User: The site on the phosphocarrier protein HPr poses a mixed chemical problem: a largely polar sheet with an exposed leucine, beside a turn where an aspartate and a lysine put opposite charges next to each other. How does an antibody Fv meet such a surface?

Target sequence: MTARTVTLGSKSGLHARPAAMFVQKAKSFQSQISLSKNDKTVNGKSILSVISLGALKGDQVLLQTNGEDADAALENLAGLLEQDLG

Starting Fv: VH: EVQLVQSGAEVKKPGASVKVSCKASGYTSEVSTVHWVRQAPGQGLEWIGGIHPVLLTTKYRQKFQGRVTMTADTSTSTVYMELSSLRSEDTAVYYCARQERIWEDDILRQALKVWGQGTLVTVSS VL: DVQVTQSPSSLSASVGDRVTITCRSSQSALDSDGKQQLSWYLHKPGKAPQLLIYEASNRASGVPDRFSGSGSGTDFTLTISSLQPEDFATYYCMQRRGGTRTFGQGTKVEIK

Predicted complex (target, then binder):
Amino acid sequence: MTARTVTLGSKSGLHARPAAMFVQKAKSFQSQISLSKNDKTVNGKSILSVISLGALKGDQVLLQTNGEDADAALENLAGLLEQDLG
Amino acid sequence: EVQLVQSGAEVKKPGASVKVSCKASGYTSEVSTVHWVRQAPGQGLEWIGGIHPVLLTTKYRQKFQGRVTMTADTSTSTVYMELSSLRSEDTAVYYCARQERIWEDDILRQALKVWGQGTLVTVSS
Amino acid sequence: DVQVTQSPSSLSASVGDRVTITCRSSQSALDSDGKQQLSWYLHKPGKAPQLLIYEASNRASGVPDRFSGSGSGTDFTLTISSLQPEDFATYYCMQRRGGTRTFGQGTKVEIK
């Protein structure tokens, strides 16, 4: 299991389009993926759940990955979260 | 299998502070928010607040705002709750509790699954 | 502030009885992800609370089938279909909203 605190880079935060891109990429990994903000943790492979975090640009979230490809998932998904995807 | 082990009972005078620890032991491959709940004699359960041990974000019930501080030490897998300006009404059993495990079949759980054994804090002259 | 009220505050019952406890909140427990952020706990003196039901209707792992939860929005129900000797305890509902947790005042289930 691997984990990383990530600062969100997208101007619009983690909503509709950035969230869809994150979820699409997350589904390509075998690992379990979660995102946490404050006391809320959600399934990173669920678009409705990811949007429900209400995460904004500059917010810190905890990305956690668990499985055979957990390291690759962590690196790729952390990079995606840090980018400005609009 | 995660267990939460709390520090032992405390006896304090009014106006003092108490710091209760809650250590995660056993297999702890996941991180989740730790909450504090108390029960005074003859009363129900009362949520005090919570801390995410990695993000270090906190949320406190308004009535405790200004008197409670929660902190975390990730190197020892321990969270702390400090309550200051103690009154006799703060006499209670204090529990720590952790949210449901993230990696089980349903990771969208915000309920309090794992509980510590409780710490009795007695405030008396 | 969220206010959570249980009914009844106490009840007396016999082994084998069907028990129903209600929980009413001043604000909806429905979260933006479509989940009801309402859970039920059992608490006995000298022991830590035990989670019974999460998200209104899901039994936690290891909880017997006689416990069931239902409801949505502001009104929720815990049902014990056939009360057992180990079920005499105080029961609490708890709502999560806005990062805070609010317990109901509790329902004490006593042996008749």
């Amino acid at each position: 299991m691997t984990a990383r605190t990530v600062t969100l880079g997208s101007k619009s935060g983690l909503h509709a389009r950035p969230a869809a891109m994150f979820v699409q990429k997350a589904k390509s990994f075998q690992s379990q993926i979660s995102l946490s903000k404050n006391d809320k943790t959600v399934n990173g492979k669920s678009i409705l759940s990811v949007i429900s975090l209400g995460a904004l640009k500059g917010d810190q979230v905890l990305l956690q990955t668990n499985g055979e490809d957990a390291d690759a998932a962590l690196e790729n998904l952390a990079g995606l979260l840090e980018q400005d995807l609009g | 299998e995660v267990q939460l082990v709390q520090s032992g009972a405390e006896v304090k005078k009014p106006g003092a502070s108490v710091k209760v620890s809650c250590k995660a032991s056993g297999y702890t491959s996941e991180v989740s928010t730790v909450h504090w709940v108390r029960q005074a004699p003859g009363q129900g359960l009362e949520w005090i607040g919570g801390i995410h041990p990695v993000l270090l974000t906190t949320k406190y019930r308004q009535k405790f705002q200004g008197r409670v501080t929660m902190t975390a030490d990730t190197s020892t897998s321990t969270v702390y709750m400090e309550l200051s300006s103690l009154r006799s009404e703060d006499t209670a059993v204090y529990y720590c509790a952790r949210q449901e495990r993230i990696w089980e079949d349903d990771i969208l759980r915000q309920a309090l699954k794992v509980w510590g054994q409780g710490t009795l804090v007695t405030v008396s002259s | 502030d969220v206010q959570v009220t249980q009914s009844p505050s106490s009840l007396s019952a016999s082994v084998g009885d069907r028990v129903t406890i209600t929980c009413r909140s001043s604000q909806s427990a429905l979260d933006s992800d479509g989940k009801q952020q309402l859970s039920w706990y059992l608490h006995k003196p000298g022991k830590a609370p035990q989670l019974l039901i999460y998200e209104a209707s899901n039994r936690a792992s290891g909880v017997p089938d006689r416990f069931s939860g239902s409801g949505s929005g502001t009104d929720f129900t815990l049902t014990i279909s056939s009360l057992q000797p180990e079920d005499f305890a105080t029961y609490y509902c708890m709502q999560r909203r806005g990062g805070t947790r609010t317990f109901g005042q509790g329902t004490k289930v006593e042996i008749k």

Reply: The structures and outcomes here are all computed predictions, with no laboratory measurement behind them. H: and L: mark the binder's heavy and light chains, each numbered sequentially, and target residues have no prefix.

In the starting model, L:D31 and L:D33 form salt bridges with K40, while L:R96 and L:R101 pair with D39. H:V31, H:V54 and H:L55 gather around L62, and CDR-H3 lays H:W103 and H:L108 against the strands. Each mutant is built on the incumbent, the best design so far, and compared with it.

User: Does H:E104D help or hurt?

Reply: Neither, by the prediction. This CDR-H3 residue only grazes Q32 with either acid. A hydrogen bond appears between H:T33 and the N38 backbone without evident benefit, and the starting design remains the incumbent.

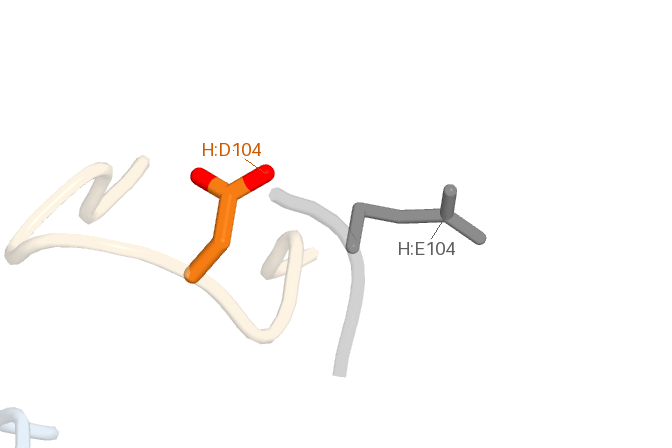
H:E104D, with the old binder laid onto the new pose, the old side chain gray and the new one orange; target residues, blue in other close-ups, are too distant to draw. Here and below, any dashes link polar atoms that lie close in one sampled model; a bond that most other predictions lack is treated as absent in the text.

User: With H:S29N, is the binder predicted to become less sticky toward the target?

Reply: No, about equally sticky in the model. In CDR-H1, serine brushes M1, and asparagine brushes Q64 as well. Neither makes a firm contact, and serine stays.

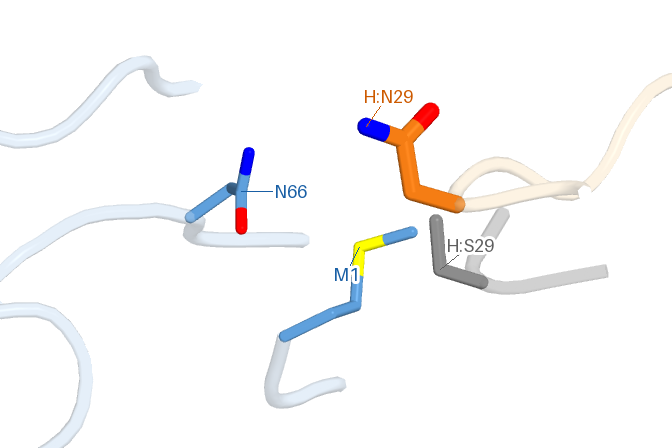
H:S29N with target residues M1 and N66.

User: What does L:D31Y do to predicted affinity?

Reply: It reduces predicted affinity sharply. The CDR-L1 aspartate forms a salt bridge with K40, which a bulky, neutral tyrosine cannot do. That loss is a plausible cause, but the mutant cannot be placed reliably on the target, so its contacts are unknown. Aspartate stays.

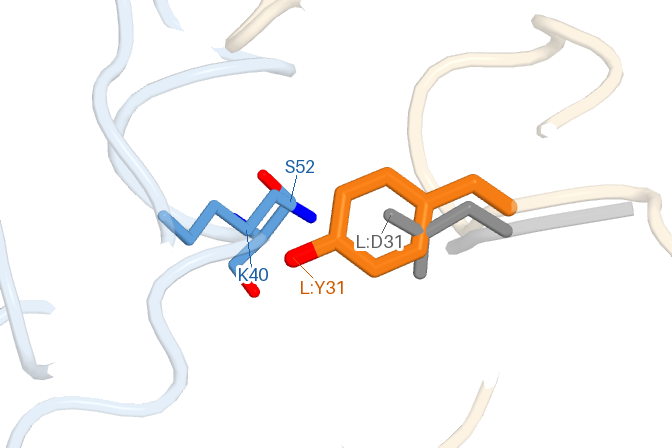
L:D31Y laid onto the earlier design's pose, with target residues K40 and S52.

User: What verdict would you give L:S32Y?

Reply: Unfavourable; predicted binding goes down. Serine sits between the CDR-L1 aspartates, lightly touching K40, L48 and S52. Tyrosine settles against S52 on the helix and H:T33 gains a hydrogen bond to the N38 backbone, but H:W103 loses its packing against S34. Fitting the ring may shift the binder, and the mutation is dropped.

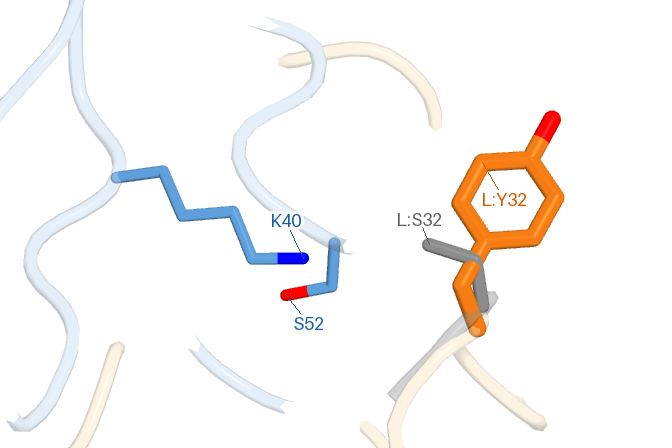
L:S32Y with target residues K40 and S52.

User: Tell me what L:S32G does to modelled affinity.

Reply: It lowers modelled affinity greatly. Serine's light touches give way to no lasting contact. Since both tyrosine and glycine fare worse, a small side chain may help hold the neighbouring aspartates toward K40, with glycine leaving the loop too flexible. Serine is kept.

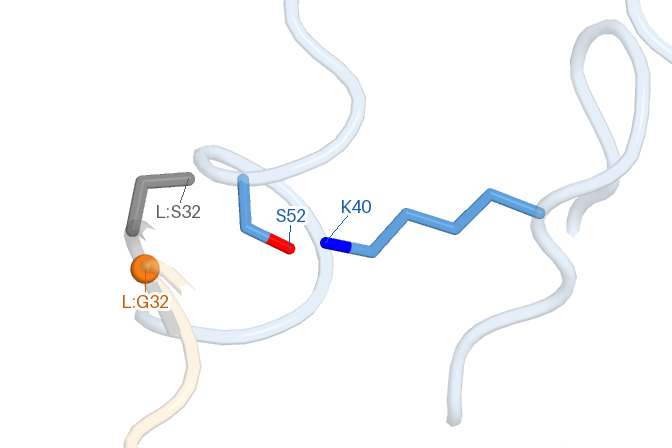
L:S32G with target residues K40 and S52.

User: Would H:D105G make a stronger or a weaker candidate?

Reply: Stronger, the prediction suggests, and it becomes the incumbent. Neither residue at this CDR-H3 position has a persistent target contact, but the surroundings rearrange. H:R101 gains a hydrogen bond to Q64, H:W103 packs against N43, and the H:D106 backbone bonds to N43. Meanwhile H:W103 gives up S34 and its backbone bond to Q32, and H:V54 stops packing against L62. Glycine may let the loop settle differently, though removing a charge could also matter.

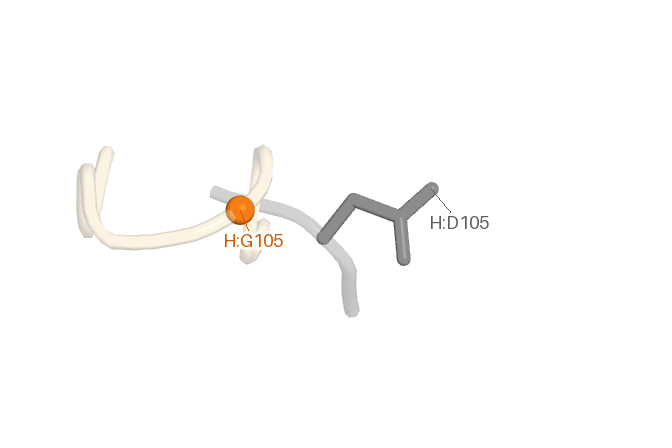
H:D105G, with the old binder laid onto the new pose and no target residue near enough to draw.

User: Does H:Q110E help or hurt?

Reply: It helps predicted binding, and joins H:D105G in the incumbent. This CDR-H3 glutamine already rests against T41 and hydrogen-bonds to its backbone. Glutamate does the same and also bonds to the threonine side chain, whose hydroxyl suits a carboxylate. H:V54 regains L62, and H:L55 picks up packing against S36 and K37, so the benefit need not be purely local.

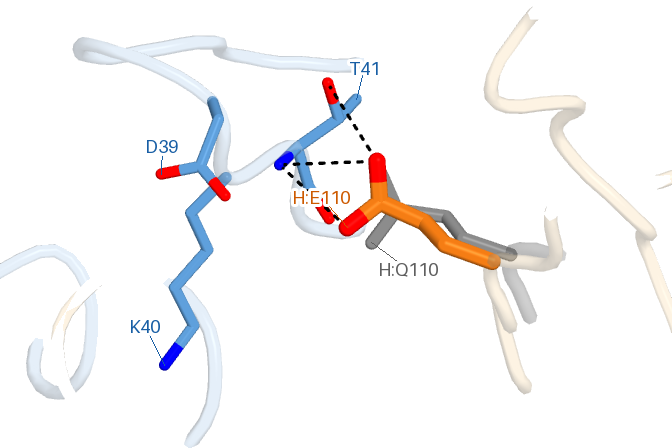
H:Q110E with target residues D39, K40 and T41.

User: With H:T57S, is the binder expected to become less sticky?

Reply: No, it is predicted to be about as sticky. Both residues lie against N38 from CDR-H2, so threonine's methyl group seems dispensable. The incumbent is unchanged.

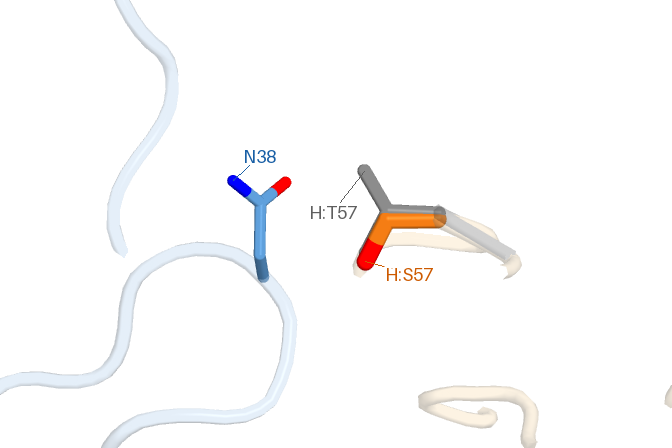
H:T57S with target residue N38.

User: What does H:R101L do to computed affinity?

Reply: It raises computed affinity, and is carried forward. The CDR-H3 arginine hydrogen-bonds to S34 and Q64 and packs against T41. Leucine keeps only the T41 packing, while H:W103 gains contact with I33. Perhaps arginine's bonds do not repay the cost of stripping water from its charge, whereas leucine covers the threonine cheaply.

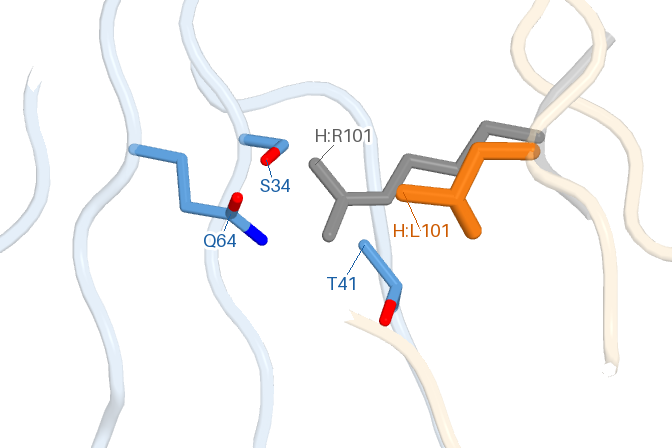
H:R101L with target residues S34, T41 and Q64.

User: What is your verdict on L:G99N?

Reply: Neutral; modelled binding is flat, so glycine stays. In CDR-L3, asparagine packs against D39, which glycine only skims. H:T33 and H:H35 gain hydrogen bonds to D39 while H:Q99 loses its bond to that residue's backbone, possibly an even trade.

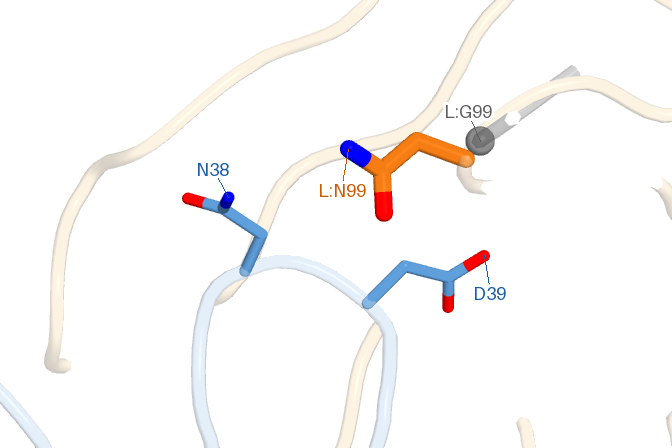
L:G99N with target residues N38 and D39.

User: Tell me what H:L108W does to predicted affinity.

Reply: It lowers predicted affinity steeply. The CDR-H3 leucine lies along T41, V42 and N43. Tryptophan keeps V42 and N43 but trades T41 for S34. H:E110 also loses its T41 packing, and L:R96 its hydrogen bond to the D39 backbone. The indole is probably too large to fit without disturbing its neighbours, and leucine is retained.

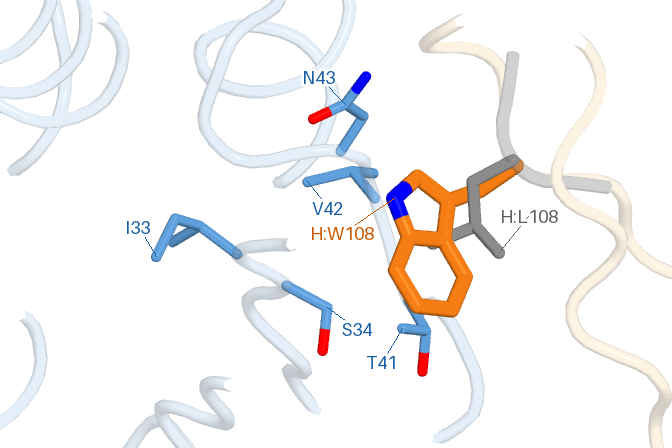
H:L108W with target residues I33, S34, T41, V42 and N43.

User: Would the H:Q99R mutant be a stronger or a weaker candidate?

Reply: Neither; it seems equivalent in the prediction. At the base of CDR-H3, arginine keeps glutamine's hydrogen bond to the D39 backbone, adds packing and a salt bridge with D39, and bonds to T41. H:T33 and H:H35 also bond to D39. However, H:L55 loses S36 and K37, and H:T57 swaps packing for a hydrogen bond at N38. Lost packing may offset the polar gains, and glutamine stays.

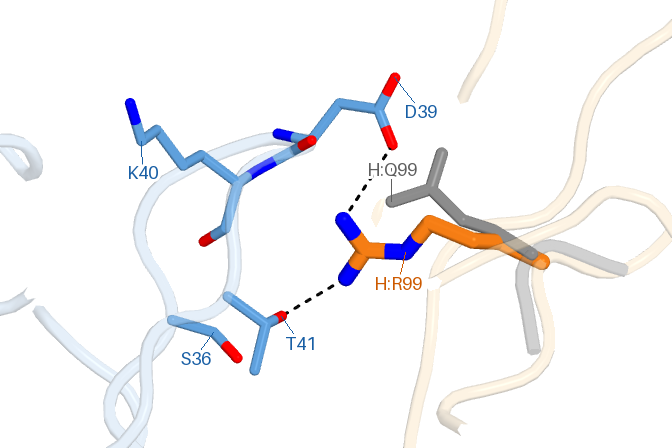
H:Q99R with target residues S36, D39, K40 and T41.

User: Does H:L56G help or hurt?

Reply: Neither, as modelled. This CDR-H2 position has no settled contact with the target as leucine or glycine, which probably explains the tolerance. The incumbent stands.

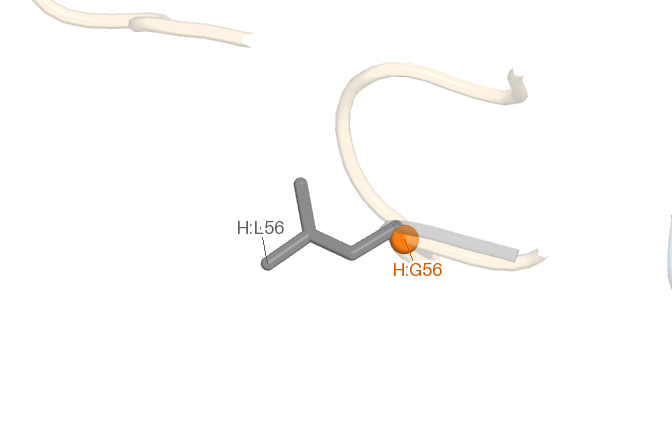
H:L56G, with no target residue near enough to draw.

User: Does L:R101K make the modelled binder less sticky?

Reply: No, it is computed to be about equally sticky. The CDR-L3 arginine forms a salt bridge with D39, whereas lysine holds no regular contact. That bridge appears expendable, perhaps because L:R96 also pairs with D39. Arginine remains in the incumbent.

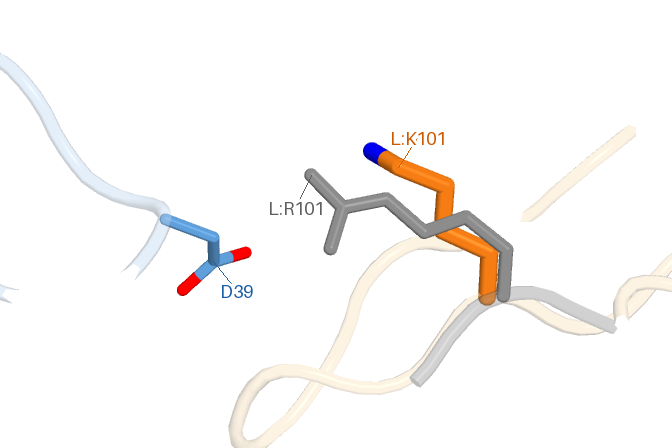
L:R101K with target residue D39.

User: What does H:E110N do to expected affinity?

Reply: It leaves predicted affinity about where it is, so glutamate stays. Asparagine keeps the hydrogen bond to the T41 backbone but not the packing. L:R101 gains packing against D39, while L:R96 loses its bond to the D39 backbone. A neutral residue serves here, so negative charge alone is a doubtful explanation for the earlier gain from H:Q110E.

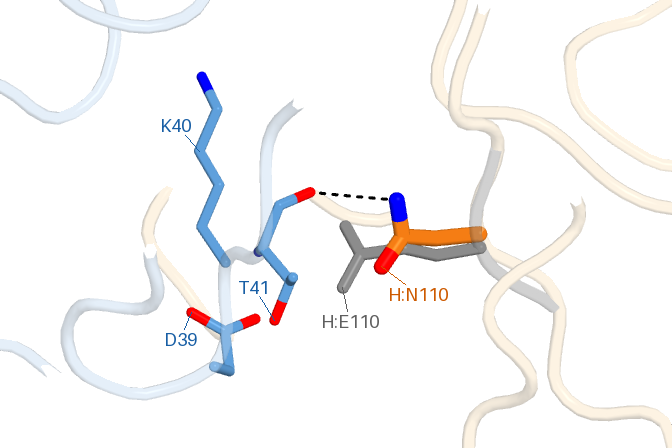
H:E110N with target residues D39, K40 and T41.

User: What verdict would you give H:E30Y?

Reply: Neutral; predicted binding is level. Glutamate and tyrosine both just brush M1 and Q64 from CDR-H1, suggesting an undemanding edge position. The mutation is not kept.

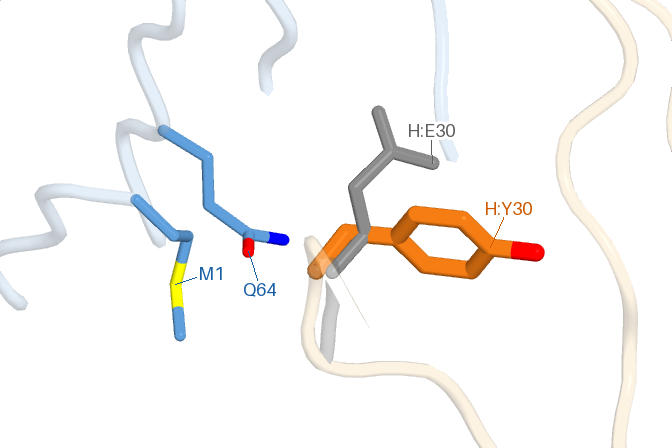
H:E30Y with target residues M1 and Q64.

User: Tell me what H:H52F does to computed affinity.

Reply: It lowers computed affinity a great deal, so histidine stays. The CDR-H2 histidine makes only glancing contact with S36, N38 and L62. Phenylalanine presses against them, but H:L55 loses S36, H:T57 loses N38, and H:Q99 loses its bond to the D39 backbone. A somewhat larger ring that lacks histidine's polar nitrogens may unsettle the neighbours around this polar turn.

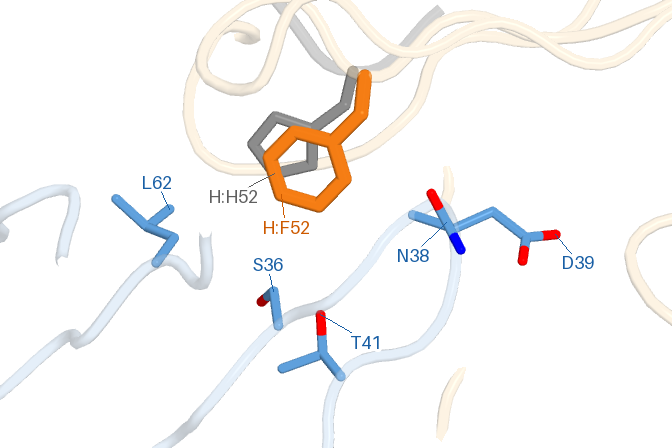
H:H52F with target residues S36, N38, D39, T41 and L62.

User: Which design comes out best overall?

Reply: The incumbent carrying H:R101L/H:D105G/H:Q110E. It is predicted to bind far better than the start, with a confidently modelled interface.

Its sequence: VH: EVQLVQSGAEVKKPGASVKVSCKASGYTSEVSTVHWVRQAPGQGLEWIGGIHPVLLTTKYRQKFQGRVTMTADTSTSTVYMELSSLRSEDTAVYYCARQELIWEGDILREALKVWGQGTLVTVSS VL: DVQVTQSPSSLSASVGDRVTITCRSSQSALDSDGKQQLSWYLHKPGKAPQLLIYEASNRASGVPDRFSGSGSGTDFTLTISSLQPEDFATYYCMQRRGGTRTFGQGTKVEIK

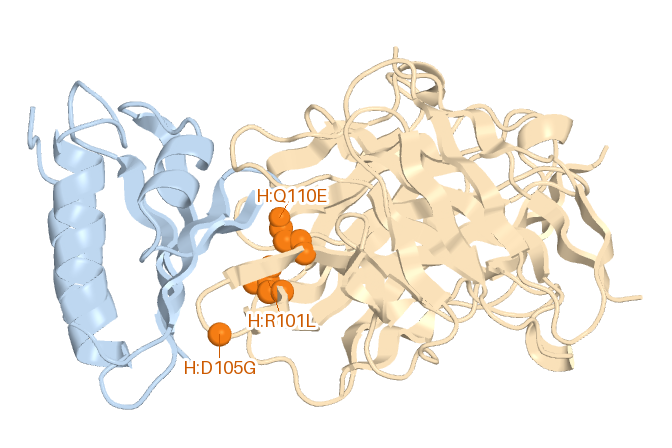
The final complex, with the target pale blue, the binder pale orange and the side chains that differ from the start as orange spheres.

User: What does this target want from a binder?

Reply: The predictions favour complementary charges at the turn: acidic L:D31 and L:D33 facing K40, and basic L:R96 facing D39, where the L:R101 bridge seems optional. On the sheet, the best model uses hydrophobic side chains, with H:V31, H:V54 and H:L55 around L62, H:L101 and H:L108 over T41, and H:W103 against Q32, I33 and N43. Several of these positions are never mutated, so their roles rest on contacts alone.

The predictions also favour glycine at H:105, glutamate or asparagine at H:110 to bond with the T41 backbone, serine at L:32 and histidine at H:52. They argue against glycine at L:32 and against the larger aromatics tried at L:31, L:32, H:52 and H:108. On this surface, extra packing by one side chain seems a poor bargain when it costs other residues their contacts.